# Substitutions in a minibinder against a GCN5-related N-acetyltransferase

The target is a GCN5-related N-acetyltransferase from Burkholderiaceae.

Target sequence: MLIRQLVPSDALSFQALRLSGLKETPTSFASSYEEEVHRSSDDIERQLTKQDDRGVFGAFHDTQLIGIAGLGRENHTKLRHKAFVWGVYVAPEQRGRGVSRVLVSEAIRFAQSVPGITQVNITANACNDVAIRLYSSLGFKQFGLESGSMIVEGKRYDEVHMSLHFEPR

Starting binder sequence: EEYYYLDEEGEEVSEEEYKYVVKEAKEQDKDLLELFLDVGIVKSEEEFKEYLKEHPRFYIKKRR

In silico complex, binder last:
Amino acid sequence: MLIRQLVPSDALSFQALRLSGLKETPTSFASSYEEEVHRSSDDIERQLTKQDDRGVFGAFHDTQLIGIAGLGRENHTKLRHKAFVWGVYVAPEQRGRGVSRVLVSEAIRFAQSVPGITQVNITANACNDVAIRLYSSLGFKQFGLESGSMIVEGKRYDEVHMSLHFEPR
Amino acid sequence: EEYYYLDEEGEEVSEEEYKYVVKEAKEQDKDLLELFLDVGIVKSEEEFKEYLKEHPRFYIKKRR
Repeated sequence: MLIRQLVPSDALSFQALRLSGLKETPTSFASSYEEEVHRSSDDIERQLTKQDDRGVFGAFHDTQLIGIAGLGRENHTKLRHKAFVWGVYVAPEQRGRGVSRVLVSEAIRFAQSVPGITQVNITANACNDVAIRLYSSLGFKQFGLESGSMIVEGKRYDEVHMSLHFEPR
Repeated sequence: EEYYYLDEEGEEVSEEEYKYVVKEAKEQDKDLLELFLDVGIVKSEEEFKEYLKEHPRFYIKKRR
């Protein structure tokens, strides 16, 4: 299994895997399949263009993209010390192999390498015990429960908010 | 005597899949140790070994 940051040439593979996740577990993402299915290749390529303080990490089995995790950064001046992990997803047939653990750990390492970042946030559906246990095992600590964080098909879902703090580099 | 294997989500997997993943885990764990030390999740190889015991990829169960 190869882990690397995605590049613009990965745009189609990234979109395909992300769209699969948006359909399979819509409560795991703030965005929806319908909002993303028509994104242009140019838009996705720009998202995957190298930046010093954000990126998307991919896990590959042979040459196939099988897992993704994004690392974003808060843009407002008062908030730029904060990064967040988003879009964690692993293809169903590749689960149970520690792929999410590696991807989220790589995102943390990337965040630690960025001058000025001192914390990483992540959210999970409150019913997703597997994800919550995994993030706890990586050092994330829950700081909140957001009741009714999202509505999917008329039903409310709660989210757990977690953070990992570290010394600035 | 006979065993079956569960992944971390509680789904049964074949013995062949288990053996394949265990073999790959040896390679993955070398890189994972380095990563965990860099990030600070563990402070030593001993702590990493304890981490793996507490967070196994598979649970092994005995059939009755």

All structures and outcomes described here are computed predictions, and none has been measured in a laboratory.

Design 1. The starting binder receives p.Glu17Asp/p.Gln28Ala in its first helix, where Glu17 forms a salt bridge with target Arg97 and Gln28 grazes target Met1 and Arg97. The design ranks worse than the start. No reliable complex is modelled, but the shorter aspartate may reach the arginine less easily, and removing the glutamine could also contribute.

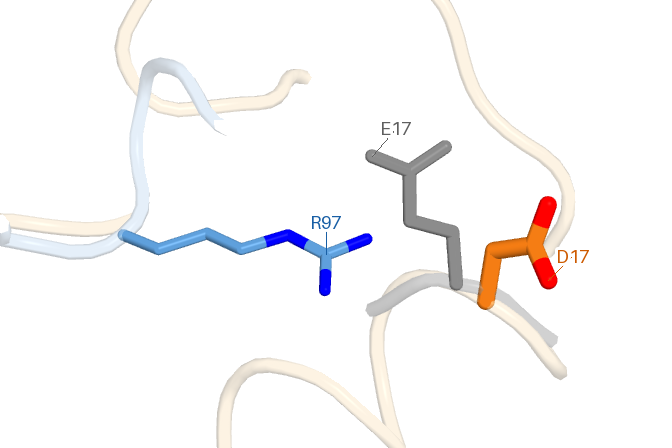
The p.Glu17Asp substitution is overlaid on the earlier pose beside target Arg97, with the old side chain gray, the new one orange and the target blue. Throughout, dashed lines are the polar contacts of just the one model drawn; a bond that most other predictions lack is treated as absent in the text.

Design 2. Also in the first helix, p.Leu32Tyr/p.Leu35Lys replaces two leucines: Leu32 brushes target Val102, while Leu35 rests against target Ser105, Glu106 and Arg109. Predicted affinity decreases relative to the start. The binder's placement is uncertain; plausibly, lysine sacrifices nonpolar packing and brings a positive charge near target Arg109, although the bulkier tyrosine may share the blame.

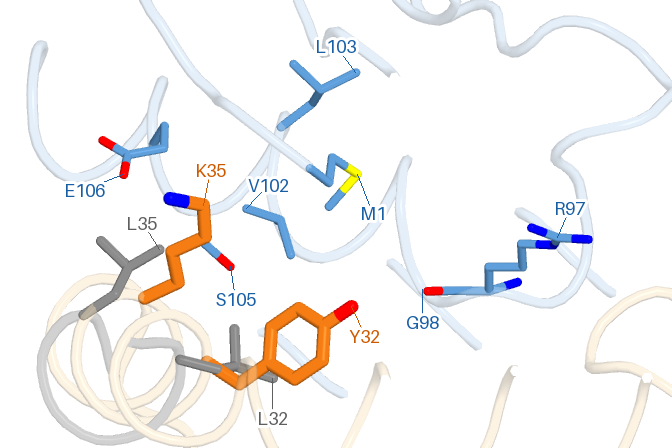
Overlaid on the earlier pose, p.Leu32Tyr/p.Leu35Lys appears with target Val102, Ser105 and Glu106.

Design 3. The substitutions p.Val21Glu/p.Val39Gln/p.Tyr51Asp span both binder helices. Val21 lightly contacts target Arg97, Val39 lies against target Ile108 and Arg109 with a backbone hydrogen bond to Gln112, and Tyr51 contacts and hydrogen-bonds to target Arg101 and Ser137. The combination is computed to be unfavorable. It yields no dependable pose, perhaps because polar groups replace three largely hydrophobic side chains.

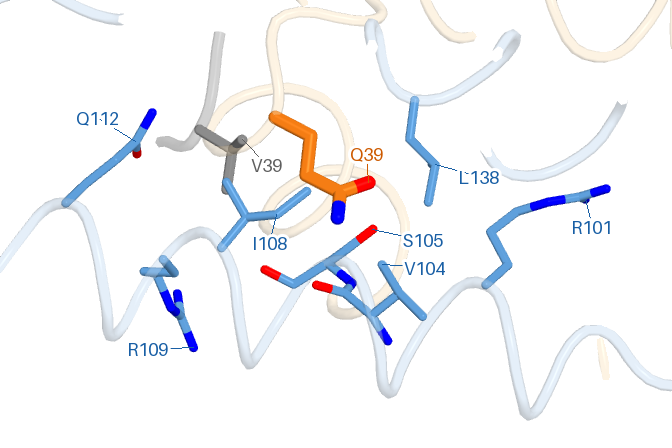
The p.Val39Gln substitution is superimposed on the earlier pose near target Ile108, Arg109 and Gln112.

Design 4. With p.Glu9Trp/p.Glu17Val, the binder gives up a loop glutamate that touches target Val130 and the helical glutamate paired with target Arg97. It is predicted to bind worse than the start. New contacts cannot be assigned, but valine cannot form a salt bridge, and losing two acids probably suits this arginine-rich surface poorly.

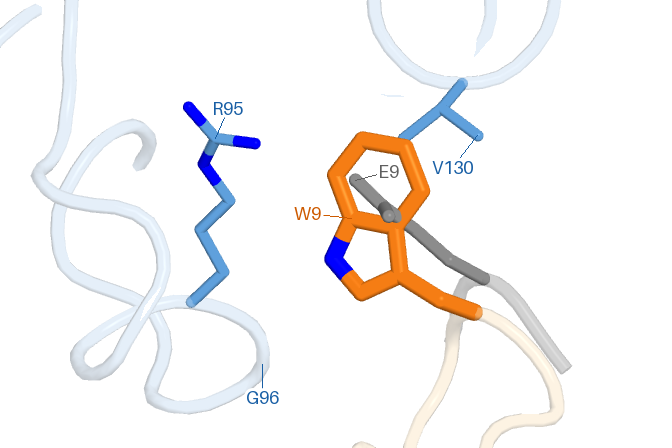
Target Arg95, Gly96 and Val130 are drawn with p.Glu9Trp, placed on the earlier pose.

Design 5. In p.Glu8Ile/p.Tyr20Thr/p.Phe58Ala, the binder residues replaced are loop Glu8, against target Gly96; helical Tyr20, against target Arg97; and loop Phe58, which has no consistent partner. The design ranks worse, leaving the start as the best design so far. Its pose is unresolved. Lost packing against the target loop is one possible cause, and poorer support of the binder's own fold is another.

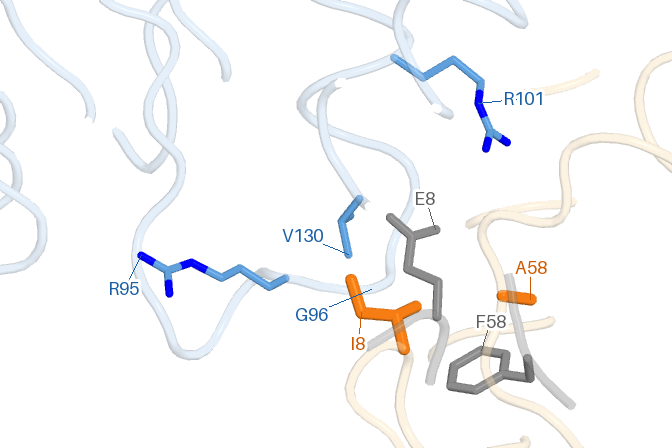
An overlay on the earlier pose shows p.Glu8Ile/p.Phe58Ala with target Arg95, Gly96, Arg101 and Val130.

Design 6. The pair p.Asp7Asn/p.Asp38Ser neutralizes two binder acids: loop Asp7 touches target Gly96, and Asp38, in the first helix, leans on target Arg109 and forms a salt bridge with it. Predicted affinity increases greatly, and this becomes the best design so far. The binder shifts, with Ser38 hydrogen-bonding to target Gln112 through both backbone and side chain while Asn7 stays against Gly96. Binder Glu9, Leu35 and Val39 gain contacts with target Arg95, Ile108 and Gln112, respectively, while Leu35, Phe36 and Val39 part from target Glu106, Arg101 and Ile108. The salt bridge may have held the helix in a poorer position, but neither substitution is tested alone.

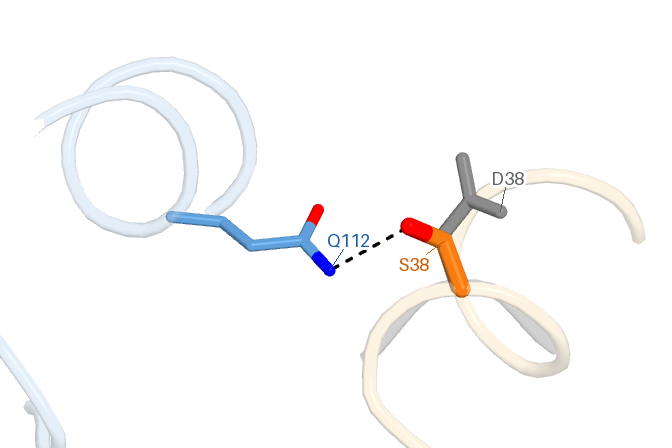
The p.Asp38Ser substitution is shown beside target Gln112, with the old binder overlaid on the new pose.

Design 7. Three aromatic residues in the helices of design 6 change through p.Tyr20Glu/p.Phe36Leu/p.Tyr51His. Tyr20 contacts target Arg97, Phe36 contacts target Leu138, and Tyr51 now rests on target Ser137 and hydrogen-bonds to the backbone of Ser136 and Gly139. The set is predicted to weaken binding. Leu36 keeps its partner and His51 bonds to the target Ser137 backbone, but Glu20 scarcely reaches target Arg97, whose salt bridge passes from binder Glu17 to Glu24. Reduced aromatic packing may account for the decline.

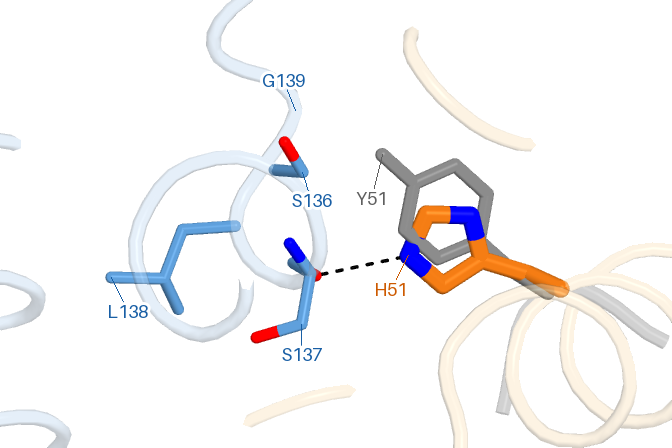
The p.Tyr51His substitution appears beside target Ser136, Ser137, Leu138 and Gly139.

Design 8. The single substitution p.Val39Asn alters a first-helix residue that now sits against target Gln112 and Phe166 and shares a backbone-to-backbone hydrogen bond with target Glu167. The result ranks far worse than design 6. No trustworthy pose emerges, which suggests that this partly hydrophobic site accommodates a polar amide poorly.

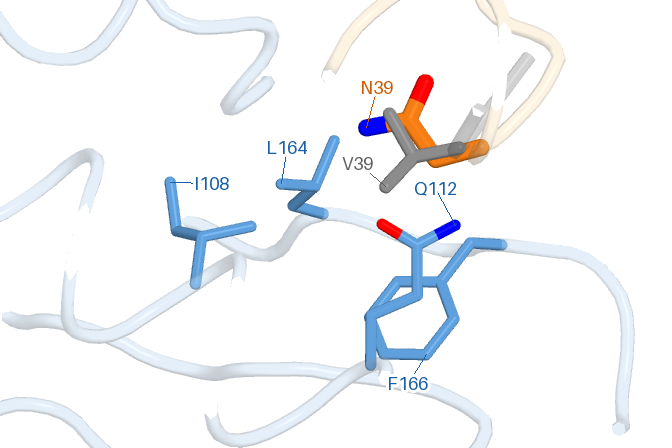
Target Ile108, Gln112, Leu164 and Phe166 surround p.Val39Asn.

Design 9. The substitutions p.Asn7Asp/p.Glu9Arg/p.Glu17Asp all face one part of the target. Binder Asn7 touches target Gly96, Glu9 touches target Arg95, Gly96 and Val130, and Glu17 pairs with target Arg97. Predicted affinity decreases sharply. With no reliable complex to inspect, repulsion between binder Arg9 and the target's arginines is a reasonable guess, as is the shorter reach of Asp17.

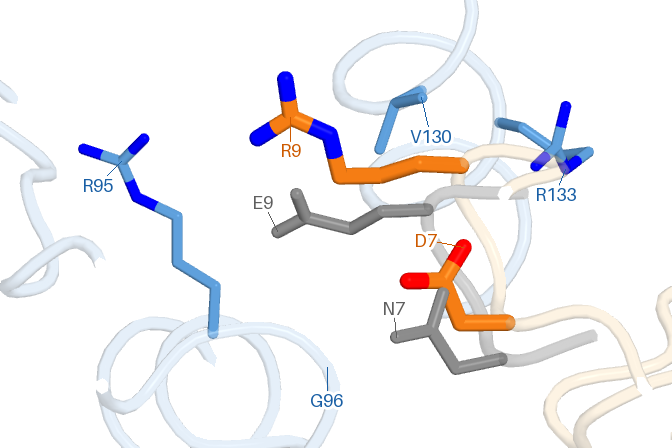
The pair p.Asn7Asp/p.Glu9Arg is drawn with target Arg95, Gly96, Val130 and Arg133.

Design 10. Along the first helix, p.Tyr20Glu/p.Gln28Asp/p.Val39Leu replaces Tyr20, against target Arg97; Gln28, against target Val102; and Val39, against target Gln112 and Phe166. The design is predicted to bind worse than design 6. Binder Asp28 gains a salt bridge with target Arg101, but Glu20 has no lasting contact, and target Arg97 again trades binder Glu17 for Glu24. Leu39 retains the packing without the backbone bond to target Glu167. The new salt bridges apparently fail to offset these losses.

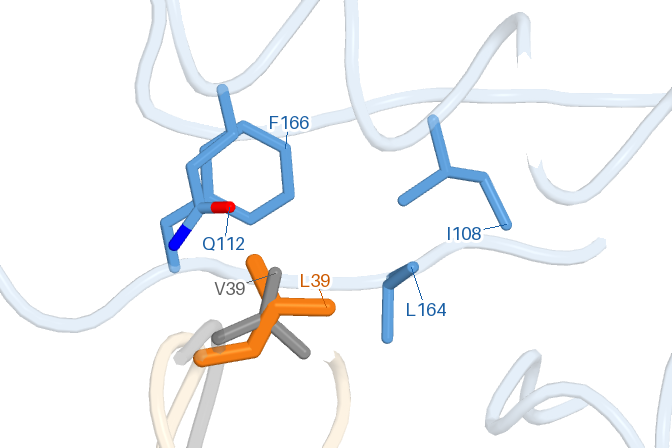
The p.Val39Leu substitution is shown among target Ile108, Gln112, Leu164 and Phe166.

Design 11. In p.Asn7Gln/p.Phe36Arg/p.Arg57Lys, the outgoing Asn7 touches target Gly96, Phe36 touches target Leu138, and loop Arg57 lies against the like-charged target Arg101. This combination is computed to be strongly unfavorable. The binder cannot be placed with confidence. A charged arginine facing a leucine seems the likeliest cause, although the other substitutions may add to it.

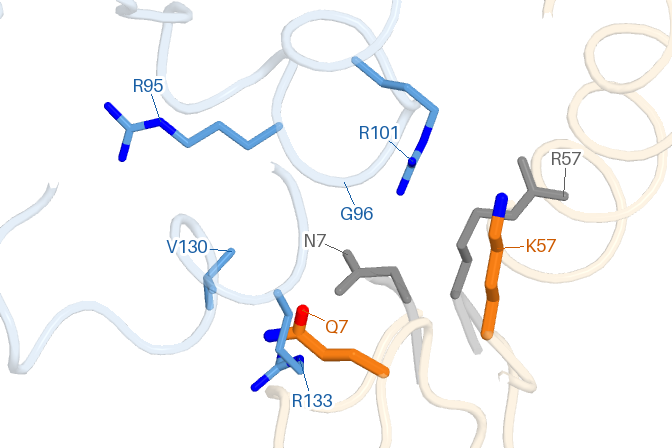
Set on the earlier pose, p.Asn7Gln/p.Arg57Lys appears with target Arg95, Gly96 and Arg101.

Design 12. The set p.Asn7His/p.Glu17Pro/p.Arg57Ile changes binder residues that meet target Gly96, Arg97 and Arg101, respectively. It ranks far worse than design 6. No clear binding mode is found; proline removes the acid of a salt bridge and, lacking a backbone amide hydrogen, may also distort the first helix.

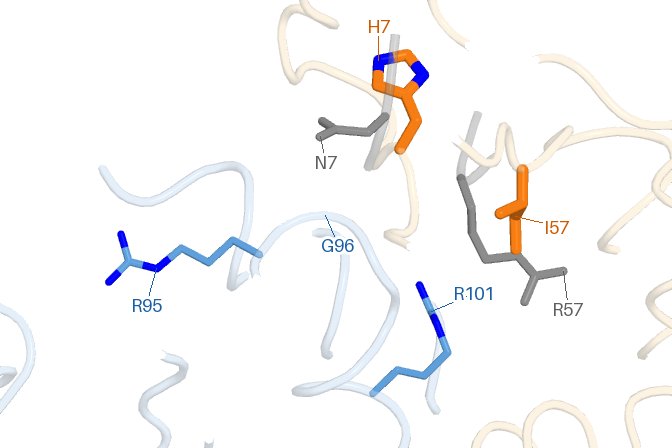
Target Arg95, Gly96 and Arg101 accompany p.Asn7His/p.Arg57Ile, overlaid on the earlier pose.

Design 13. With p.Asn7Thr/p.Glu17Tyr/p.Tyr51Gln, the binder changes its contact with target Gly96, its salt bridge to Arg97 and its ring against Ser137. The substitutions are predicted to weaken binding greatly. Thr7 keeps its contact, and Tyr17 and Gln51 hydrogen-bond to the target backbone at Arg95 and Ser137. However, the pose moves, separating binder Tyr20, Gln28 and Leu35 from target Arg97, Val102 and Ile108. That lost packing probably outweighs new salt bridges from binder Glu11 and Glu24.

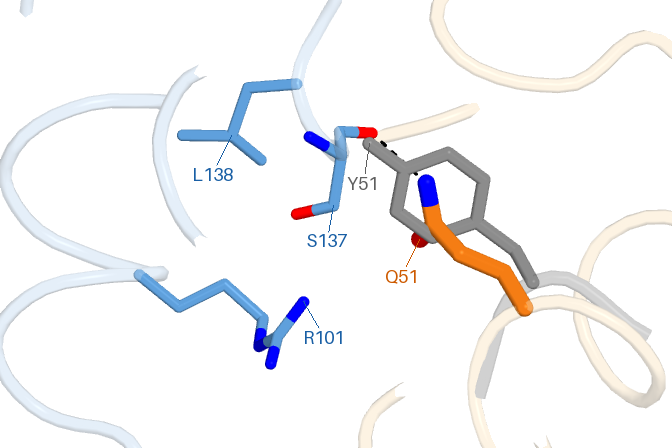
The p.Tyr51Gln substitution is shown near target Arg101, Ser137 and Leu138, with the old binder overlaid on the new pose.

Design 14. On its own, p.Gln28Tyr puts an aromatic ring at the first-helix position that rests on target Val102. Predicted affinity decreases steeply from design 6. The pose is uncertain, but the rigid ring may be too large for the space that a flexible glutamine occupies.

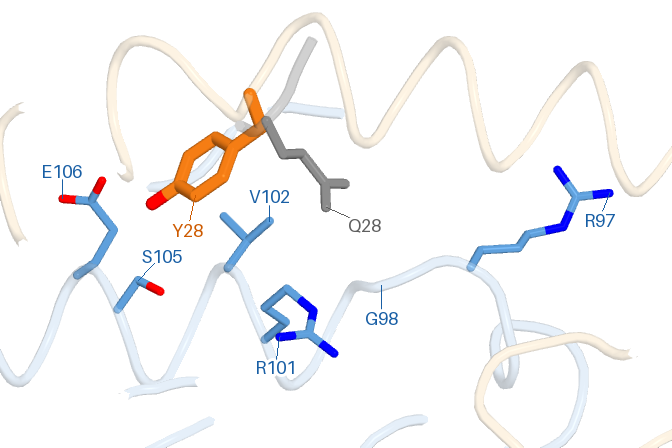
The p.Gln28Tyr substitution is drawn near target Arg97, Arg101, Val102 and Ser105.

Design 15. The substitution p.Asp31Asn removes the charge from a first-helix residue that only skims target Arg109. The design ranks worse. Asn31 makes the same marginal contact, while binder Glu8 loses a salt bridge with target Arg101 and Glu9 loses touch with target Arg95. Reduced attraction to the basic surface is possible, but the local contacts do not explain the result.

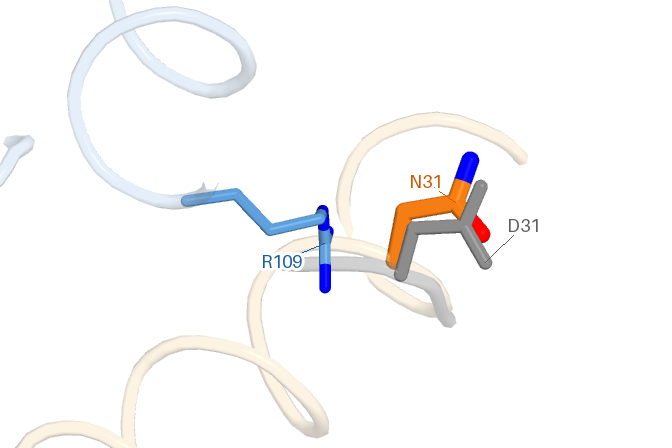
Target Arg109 is shown beside p.Asp31Asn.

Design 16. In the same helix, p.Leu35Asp replaces a leucine nestled against target Ser105, Ile108 and Arg109. The binder is predicted to bind far worse than design 6. It adopts no dependable pose. Since the design carrying lysine here also ranks worse, the site probably needs nonpolar bulk more than either charge.

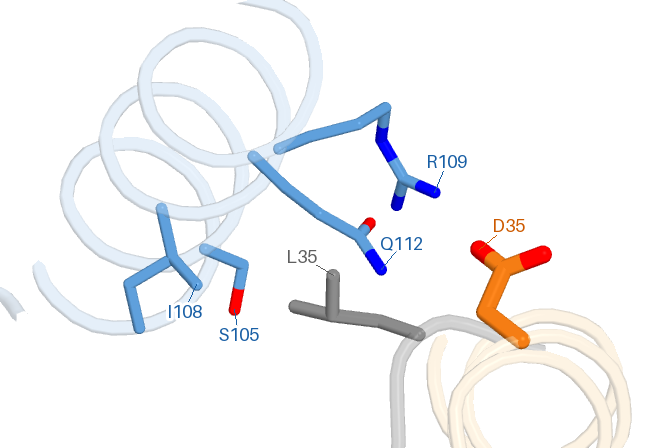
The p.Leu35Asp substitution is superimposed on the earlier pose with target Ser105, Ile108, Arg109 and Gln112.

Design 17. The set p.Glu9Asp/p.Ser38Lys/p.Tyr51His alters binder Glu9, against target Arg95, Gly96 and Val130; Ser38, hydrogen-bonded to target Gln112; and Tyr51, bonded to the target backbone at Ser136 and Gly139. It is computed to be favorable and replaces design 6 as the best design so far. Asp9 touches target Gly96, Lys38 lies along target Gln112, and His51 bonds to the target Ser137 backbone. Binder Val39 also reaches target Leu164, and the charge of binder Arg57 no longer sits close to target Arg101. Either change could help, but no single substitution can be credited, and His51 also occurs in the lower-ranked design 7.

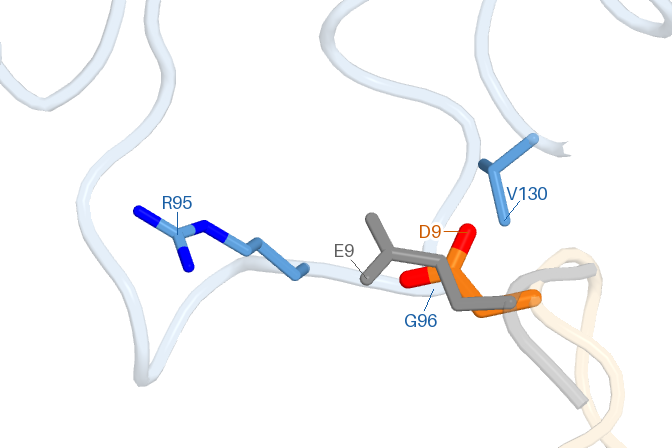
The p.Glu9Asp substitution appears with target Arg95, Gly96 and Val130.

Design 18. Applied to design 17, p.Tyr59Arg changes a residue in the binder's second strand that has no persistent contact with the target. Predicted affinity increases, and the substitution is kept. Arg59 likewise has no regular partner, but binder Glu8 gains contact with target Gly98, and the Asp9 backbone hydrogen-bonds to target Arg133. The effect is presumably indirect, since no contact at the substituted position explains it.

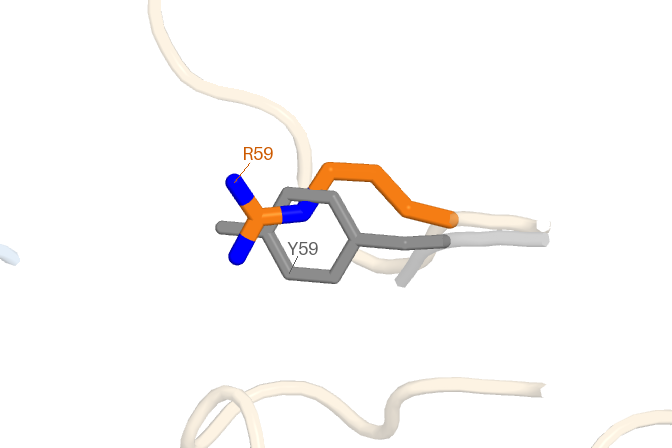
The p.Tyr59Arg substitution is shown with no target residue near enough to draw.

Design 18 is the best overall, ranking far better than the start with a confidently predicted interface. Relative to the start, it carries p.Asp7Asn/p.Glu9Asp/p.Asp38Lys/p.Tyr51His/p.Tyr59Arg.

Final binder sequence: EEYYYLNEDGEEVSEEEYKYVVKEAKEQDKDLLELFLKVGIVKSEEEFKEHLKEHPRFRIKKRR

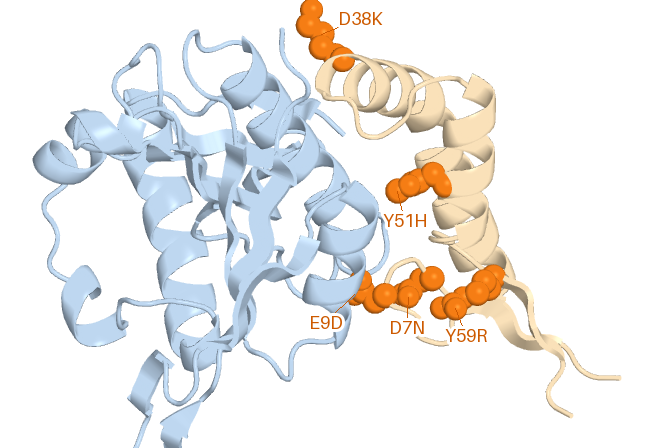
The final complex shows the target in pale blue and the binder in pale orange, with side chains that differ from the start as orange spheres.

Against this target, the predictions favor a hydrophobic center on the binder: Leu35 against target Ser105, Ile108 and Arg109, and Val39 against target Gln112, Leu164 and Phe166, with its backbone bonded to Glu167. Single substitutions support both positions. Alongside them, binder Phe36 meets target Leu138, and Ile41 meets target Gly139 and Leu164.

Around this center, the predictions favor acids facing the target's arginines, with binder Glu8 at Arg101, Glu17 at Arg97 and Asp31 near Arg109. Combined substitutions give more tentative support to an aromatic ring at binder position 20, asparagine and aspartate at positions 7 and 9 beside target Gly96, and a hydrogen-bonding ring at position 51 beside target Ser137. At position 38, the better-ranked designs have serine or lysine meeting target Gln112 in place of an acid paired with Arg109.

The predictions argue most directly against aspartate at binder position 35, asparagine at 39 or 31, and tyrosine at 28. They also caution against replacing Glu17 or trading established packing for new salt bridges.